A minibinder for the single-stranded DNA-binding protein of Mesomycoplasma ovipneumoniae

The site on this single-stranded DNA-binding protein from Mesomycoplasma ovipneumoniae posed a problem of mixed chemistry. Strands and loops offered backbone groups for hydrogen bonding, while nearby helices set aromatic rings among lysines and glutamates. A helical binder of 92 residues had to cover the nonpolar surface without stranding the polar groups.

Target sequence: MENQVNLIGRLTSSVNFKSSNNKHYIYFNLAVGNNSKTDFFTIFCFNEKFLKLAEWITKGSPLAVRCKLRSFVKNNKRELTLILEDFKLLETKKQFEKRKEKNFETLNLSQSNFDKP

Starting binder sequence: NMSLKEMILFVAYKMSFVIKQMLKSLGGERSQREFIRLIASLIKAGKSKEEILREGRRFFREQMKKHGKEDSEFFDNLIEKKLREFLNRVLQ

Backbone model:
Amino acid sequence: MENQVNLIGRLTSSVNFKSSNNKHYIYFNLAVGNNSKTDFFTIFCFNEKFLKLAEWITKGSPLAVRCKLRSFVKNNKRELTLILEDFKLLETKKQFEKRKEKNFETLNLSQSNFDKP
Amino acid sequence: NMSLKEMILFVAYKMSFVIKQMLKSLGGERSQREFIRLIASLIKAGKSKEEILREGRRFFREQMKKHGKEDSEFFDNLIEKKLREFLNRVLQ
């Protein structure tokens, strides 16, 4: 019995942290495809051992994931969700550090932003 | 001797990436900036590591309450762990 989704893509934004219904988890969005045709998937991770993933990926990071597909009913409509089961980091520690520097500049944490209310 | 503005930029650059992302998820860039300014000001004022930890955890709890989120002992402990690691590196 097989329920498996394999994706390779890049994060569209930073990882999100959520605490709700006495659970804590992260989620992130992957862009999969090319410039002509790109699909966007939201990946949820509830496994606490995988929370360290958030330390090693951010906006623009390439990532390979293995997920299981789950369904639920919301507003009388069946919705699908992807639950992370495994991952493989596709950039080195050095590459990730450079990405964080680049993203730091785009977060507008400059001196002028800290002087504003 | 760093000015307050220089300390803020230093803390913004060196602060735990995980903490910054958790605060962004909670109250956006405003929550990040406010936290960074708080920690930078406490370091500049010469406050002890434990005092800074206490104030940082208090700020996180207030942000959770402000944004209608449930308390999370796991995230509270994660904030404490990561902030302590940061302070151990910069206050040695």

All structures and effects on binding were computed, not measured. Each variant was compared with the template, the best design up to that point. Changes always refer to the binder.

Consider Lys5Pro + Phe17Thr + Val18Tyr + Ile36Met. The set was predicted to leave binding about the same, and the template stayed. Thr17, in the second helix, gave up target Thr58 and Lys100, and Met36 lost target Phe114. Tyr18, however, reached target Lys52 and Ala54 and made a backbone hydrogen bond with target Glu55, so gains may have offset losses.

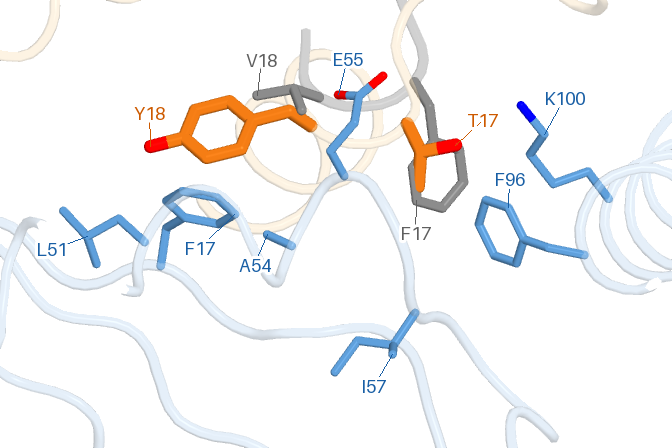
Phe17Thr and Val18Tyr near target Phe17, Glu55 and Phe96, with old side chains gray, new ones orange and target residues blue. Here and below, any dashes link polar atoms that lie close in one sampled model; the text goes by what most predictions agree on, which may be fewer bonds.

Lys5Arg + Met22Arg + Arg30Gln + Phe75Tyr likely made a looser binder. The variant could not be placed reliably. In the template, Met22 and Phe75 both lay against target Phe17, and added charge or polarity may have suited that ring poorly.

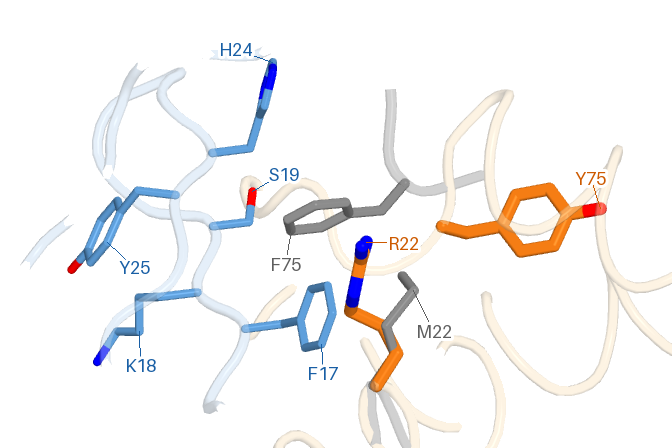
Phe75Tyr and Met22Arg, laid onto the template's pose, near target Phe17, Ser19 and His24.

Val18Asn + Phe75Leu made predicted binding weaker. Again no dependable binding geometry emerged. Both positions had touched target Phe17, and a polar amide and a smaller, nonaromatic side chain plausibly covered it less well.

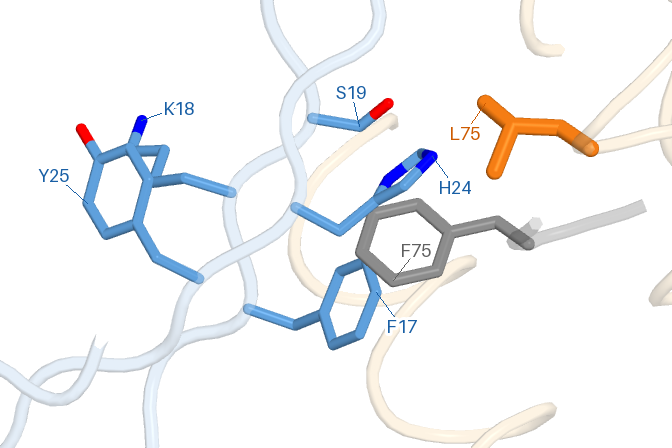
Phe75Leu near target Phe17, Lys18, Ser19 and His24.

Next came Phe17Met + Glu34Gln. The pair was predicted to help binding greatly and became the template. Met17 kept the old ring's contacts with target Thr58, Phe96 and Lys100 and added target Glu55, to which binder residues 16, 17 and 18 now formed hydrogen bonds. A flexible chain may have let this segment settle closer. Position 34 had no lasting contact before or after, although its contribution was not tested separately.

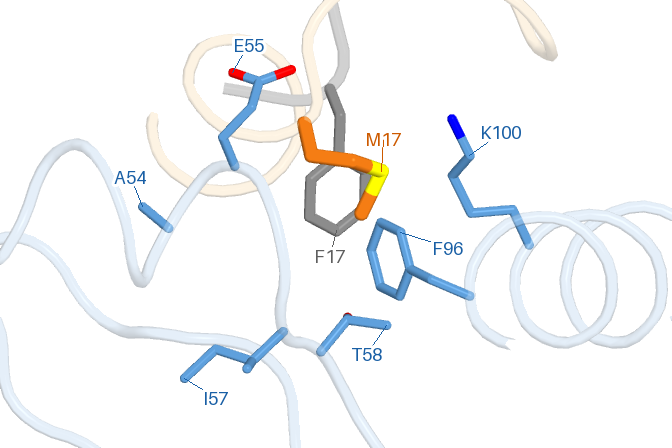
Phe17Met near target Glu55, Thr58, Phe96 and Lys100.

Leu9Glu + Arg33Gln + Phe74Tyr + Lys82Arg likely made the binder neither tighter nor looser, and was set aside. Glu9 left target Phe104, and Gln33 traded target Asn113 and Phe114 for Leu109. Tyr74 added target Phe50, while Arg82 preserved the salt bridge to target Glu55.

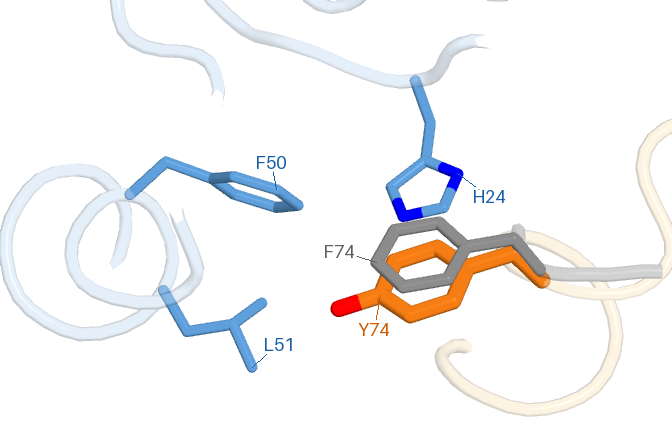
Phe74Tyr near target His24, Phe50 and Leu51.

Tyr13Leu + Lys24Gln + Arg33Ile + Ser41Arg made predicted binding stronger, and this variant became the template. Leu13, in the first helix, exchanged target Phe104 for Lys100, with which it also formed a backbone hydrogen bond. Ile33, in the third helix, left target Asn113 and Phe114 for Phe104, Leu107 and Gln111, a largely nonpolar patch that presumably suited it. Binder Arg37 gained a hydrogen bond to target Asn108. Gln24 only grazed the target, and Arg41 made no steady contact.

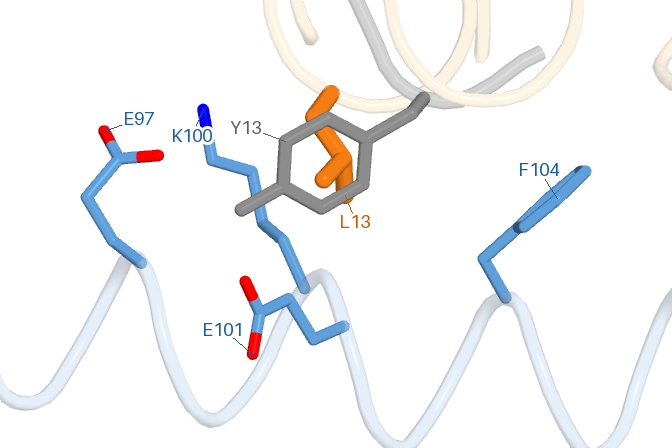
Tyr13Leu near target Lys100, Glu101 and Phe104.

Consider Gln21Thr + Ser25Tyr + Gln34Met + Phe75Thr. The set was predicted to hurt binding severely. Gln21 had hydrogen-bonded to target Thr58 and the backbone of target Val15, Ala54 and Ile57, and Thr21 kept none of these bonds. Thr75 only brushed the surface that phenylalanine had covered. Tyr25 spread along the target strand, apparently without compensating.

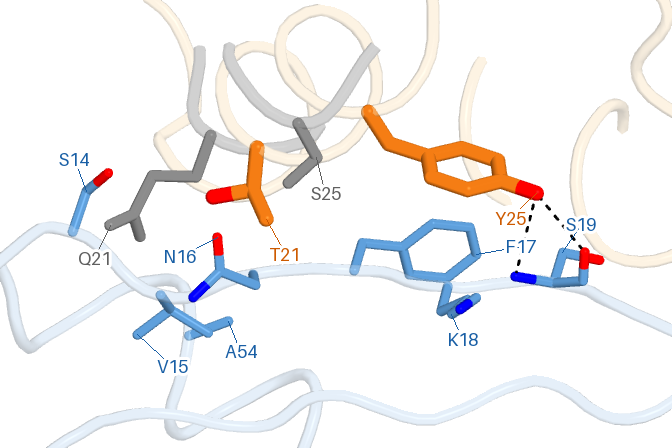
Gln21Thr and Ser25Tyr near target Val15, Asn16, Phe17 and Ser19.

Met17Asp + Ile33Arg likely made a much looser binder. No trustworthy complex was obtained. Aspartate would have put a negative charge beside target Glu55 and Phe96. Arginine had been accommodated at position 33 in earlier templates, so aspartate was the stronger suspect.

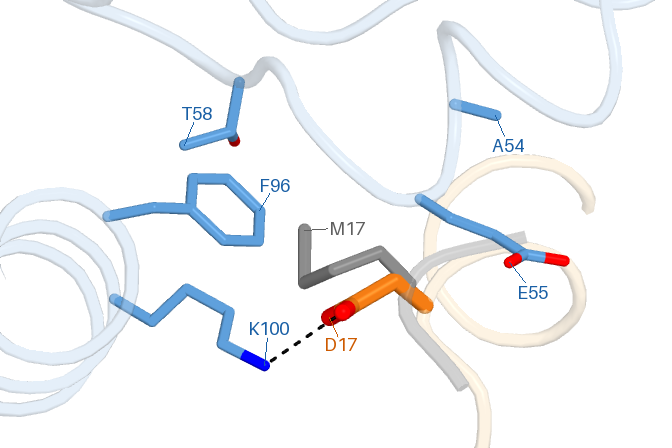
Met17Asp near target Glu55, Thr58, Phe96 and Lys100.

Ser16Lys + Gln21Phe + Met22Tyr + Ser25Leu made predicted binding far weaker. The binder's position was left uncertain. Three hydrogen-bonding side chains were replaced together, and the added bulk may have crowded the target strand around Phe17.

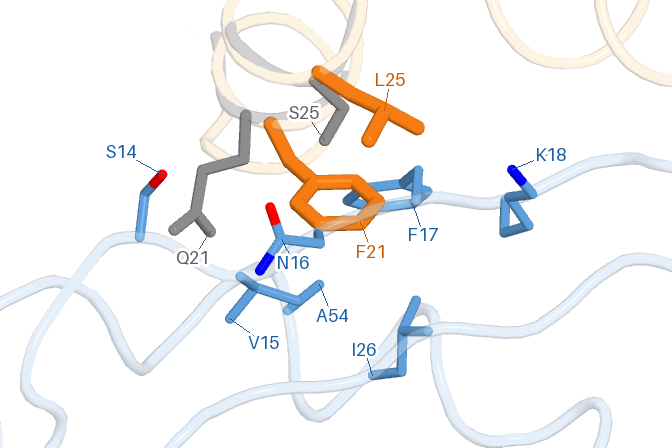
Gln21Phe and Ser25Leu, laid onto the template's pose, near target Val15, Asn16 and Phe17.

Next came Leu13Glu + Phe74Tyr. The pair was predicted to hurt binding. Glu13 lost target Lys100 and brought its charge near target Glu101, while binder Ile33 slipped off target Phe104. Tyr74 kept its predecessor's contacts and had been tolerated before, which suggested repulsion at position 13 as the cause.

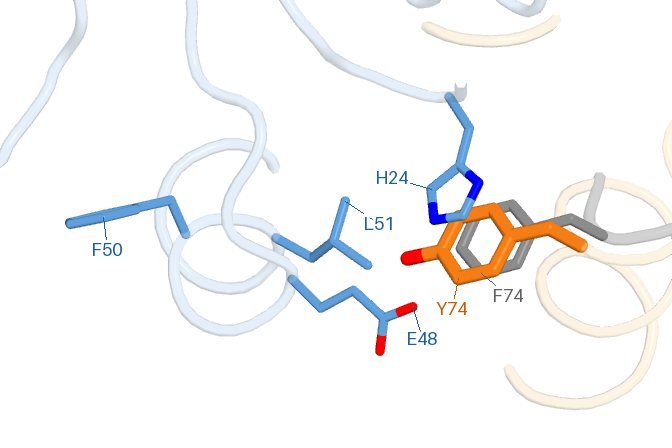
Phe74Tyr near target His24, Glu48 and Leu51.

Ala12Lys + Gln34Met + Ser72Ala + Phe75Trp likely made a much looser binder. Lys12 placed a charged side chain against target Phe104, which binder Ile33 no longer touched. Ala72 lost the loop's hydrogen bond to target Ser19, although Trp75 supplied another and stayed on target Phe17 and His24. The blame could not be assigned to one change.

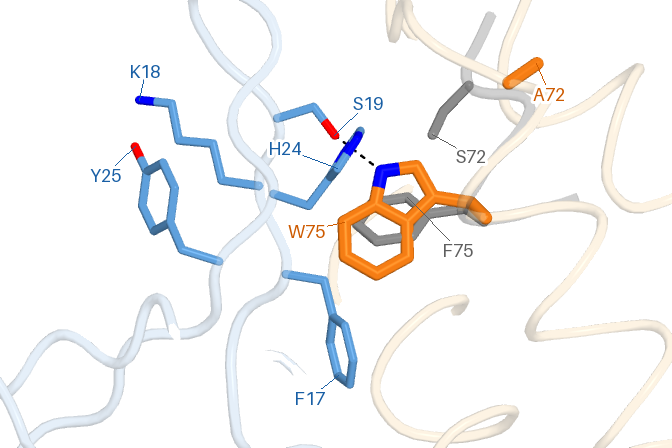
Phe75Trp and Ser72Ala near target Phe17, Ser19 and His24.

Lys14Arg + Glu70Pro + Phe75Trp + Asp76Glu made predicted binding no different, and the template stayed. Pro70 abandoned target Ser20 and Asn21, while Trp75 covered target Phe17, His24 and Phe50 and hydrogen-bonded to target Ser19. Tryptophan alone therefore seemed unlikely to explain the preceding loss.

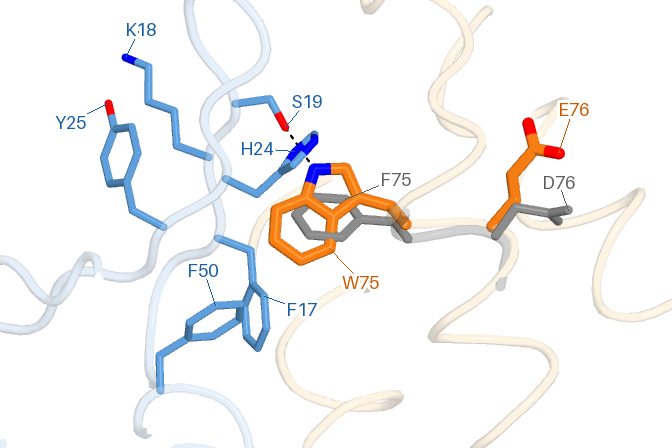
Phe75Trp and Asp76Glu near target Phe17, Ser19, His24 and Phe50.

Consider Ala12Met + Lys20Gln + Gln21Ser + Gln24Glu. The set was predicted to leave binding about the same and was not kept. Ser21 lost all of glutamine's hydrogen bonds, but Glu24 formed one to target Ser14, and Met12 reached target Lys100 as well as Phe104. The Gln21 network was thus apparently dispensable in this company.

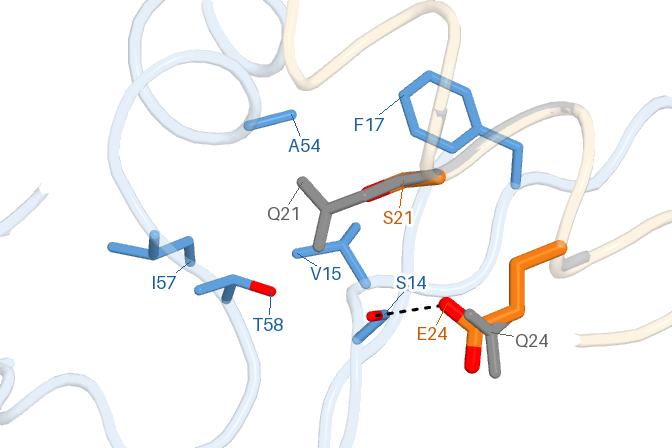
Gln21Ser and Gln24Glu near target Ser14, Val15, Phe17 and Thr58.

Gln21Asn + Gln24Ala + Arg57Lys + Phe75Tyr likely made a looser binder. The shorter Asn21 retained only the hydrogen bond to target Ala54, and Ala24 offered nothing in exchange. Tyr75 touched only target Ser19, having left Phe17 and His24, and binder Glu70 lost its hold on the target loop.

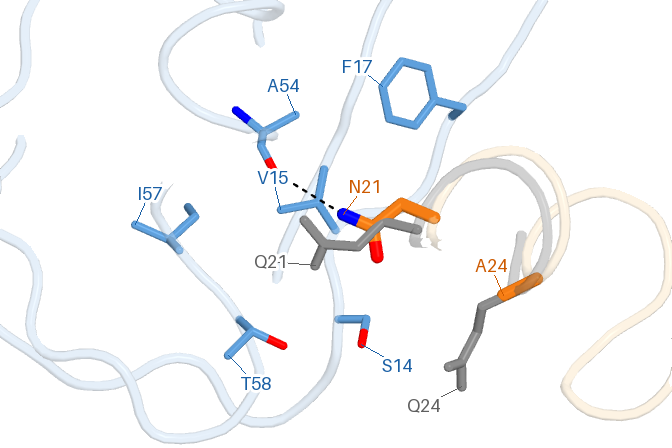
Gln21Asn and Gln24Ala near target Ser14, Val15, Ala54 and Thr58.

Arg30Trp + Phe75Glu made predicted binding far weaker. The variant found no convincing fit. Arg30 had been peripheral, so the likelier cause was a carboxylate replacing the ring that lay against target Phe17 and His24.

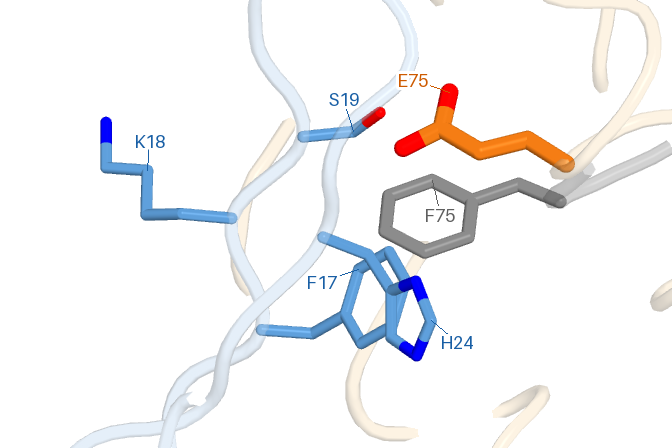
Phe75Glu near target Phe17, Lys18, Ser19 and His24.

Next came Val18Ile + Glu29Val. The pair was predicted to make little difference to binding, and the template stayed. Ile18 touched target Phe17, Ala54 and Glu55 as valine had, though without the backbone hydrogen bond. Val29 kept target Leu107 but lost Gln111. Both positions seemed to allow some latitude.

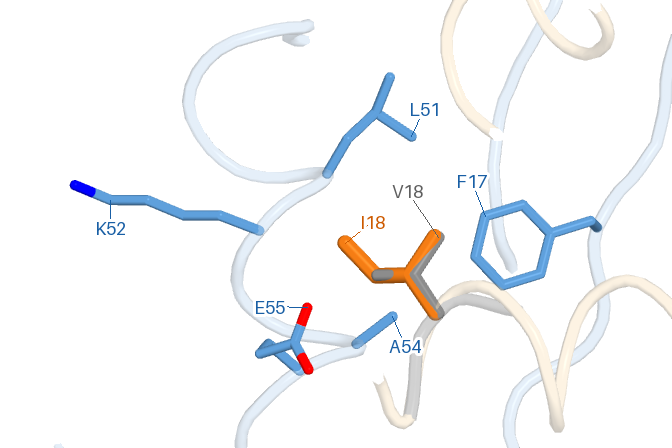
Val18Ile near target Phe17, Ala54 and Glu55.

Ala12Pro + Ser16Gln likely made a much looser binder. Gln16 touched target Glu55 without serine's hydrogen bond. Pro12 still met target Phe104, but proline lacks the amide hydrogen a helix needs and may have distorted the first helix. Binder Leu13, Ile33 and Arg37 all lost contacts.

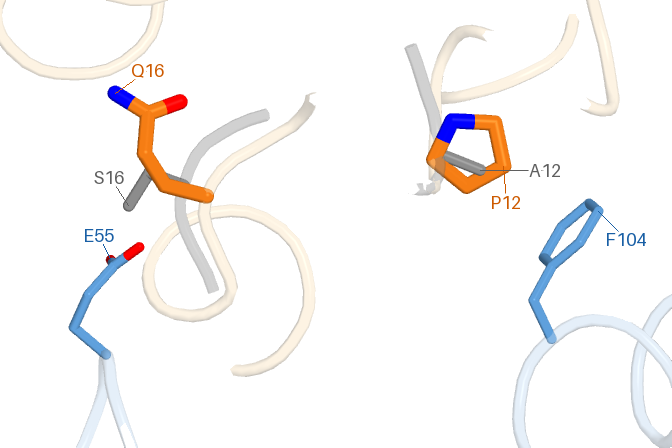
Ser16Gln and Ala12Pro near target Glu55 and Phe104.

Gln32Ile + Gln34Ala made predicted binding weaker. Ile32 lost glutamine's contact with target Leu107, and position 34 remained out of contact. Binder Leu13 and Ile33 also parted from target Lys100 and Phe104, respectively, a wider shift that the local contacts did not explain.

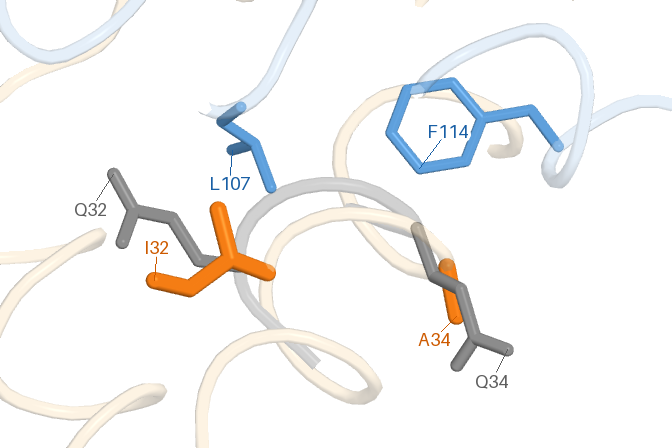
Gln32Ile and Gln34Ala near target Leu107 and Phe114.

The best design overall carried Phe17Met + Glu34Gln and Tyr13Leu + Lys24Gln + Arg33Ile + Ser41Arg. It was predicted to bind far better than the starting design, through a confidently modelled interface.

Final binder sequence: NMSLKEMILFVALKMSMVIKQMLQSLGGERSQIQFIRLIARLIKAGKSKEEILREGRRFFREQMKKHGKEDSEFFDNLIEKKLREFLNRVLQ

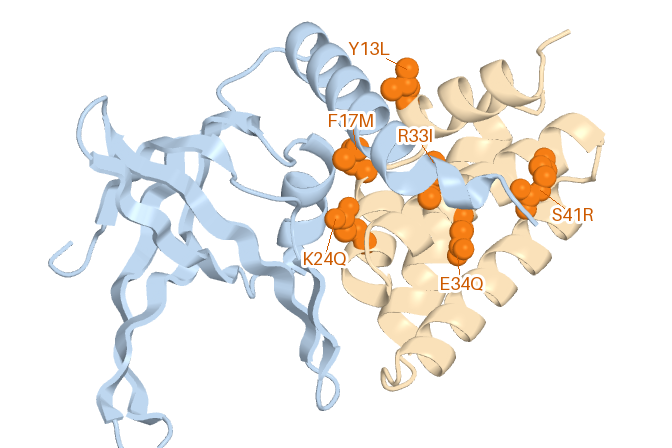
The final complex, with the target pale blue, the binder pale orange and side chains that differ from the start as orange spheres.

Because changes always came in groups, preferences at single positions remained inferences. The predictions favored flexible, nonpolar methionine at binder position 17, against target Thr58, Phe96 and Lys100, with Ser16 hydrogen-bonding to target Glu55. They favored aliphatic Leu13 beside target Lys100 and Glu101, and Ile33 on target Phe104 and Leu107. Around target Phe17 they favored nonpolar side chains at binder positions 18 and 22, small Ser25, and phenylalanine at 75, where tryptophan could also be tolerated. Gln21 linked the target's strand region to the end of a helix through hydrogen bonds, although serine sufficed in one combination.

The predictions disfavored variants with acidic side chains at binder positions 13, 17 or 75, lysine or proline at 12, longer side chains at 16, or threonine, leucine or tyrosine at 75. The favored binder kept charge off the target's aromatic rings and met the neighboring polar groups with hydrogen bonds.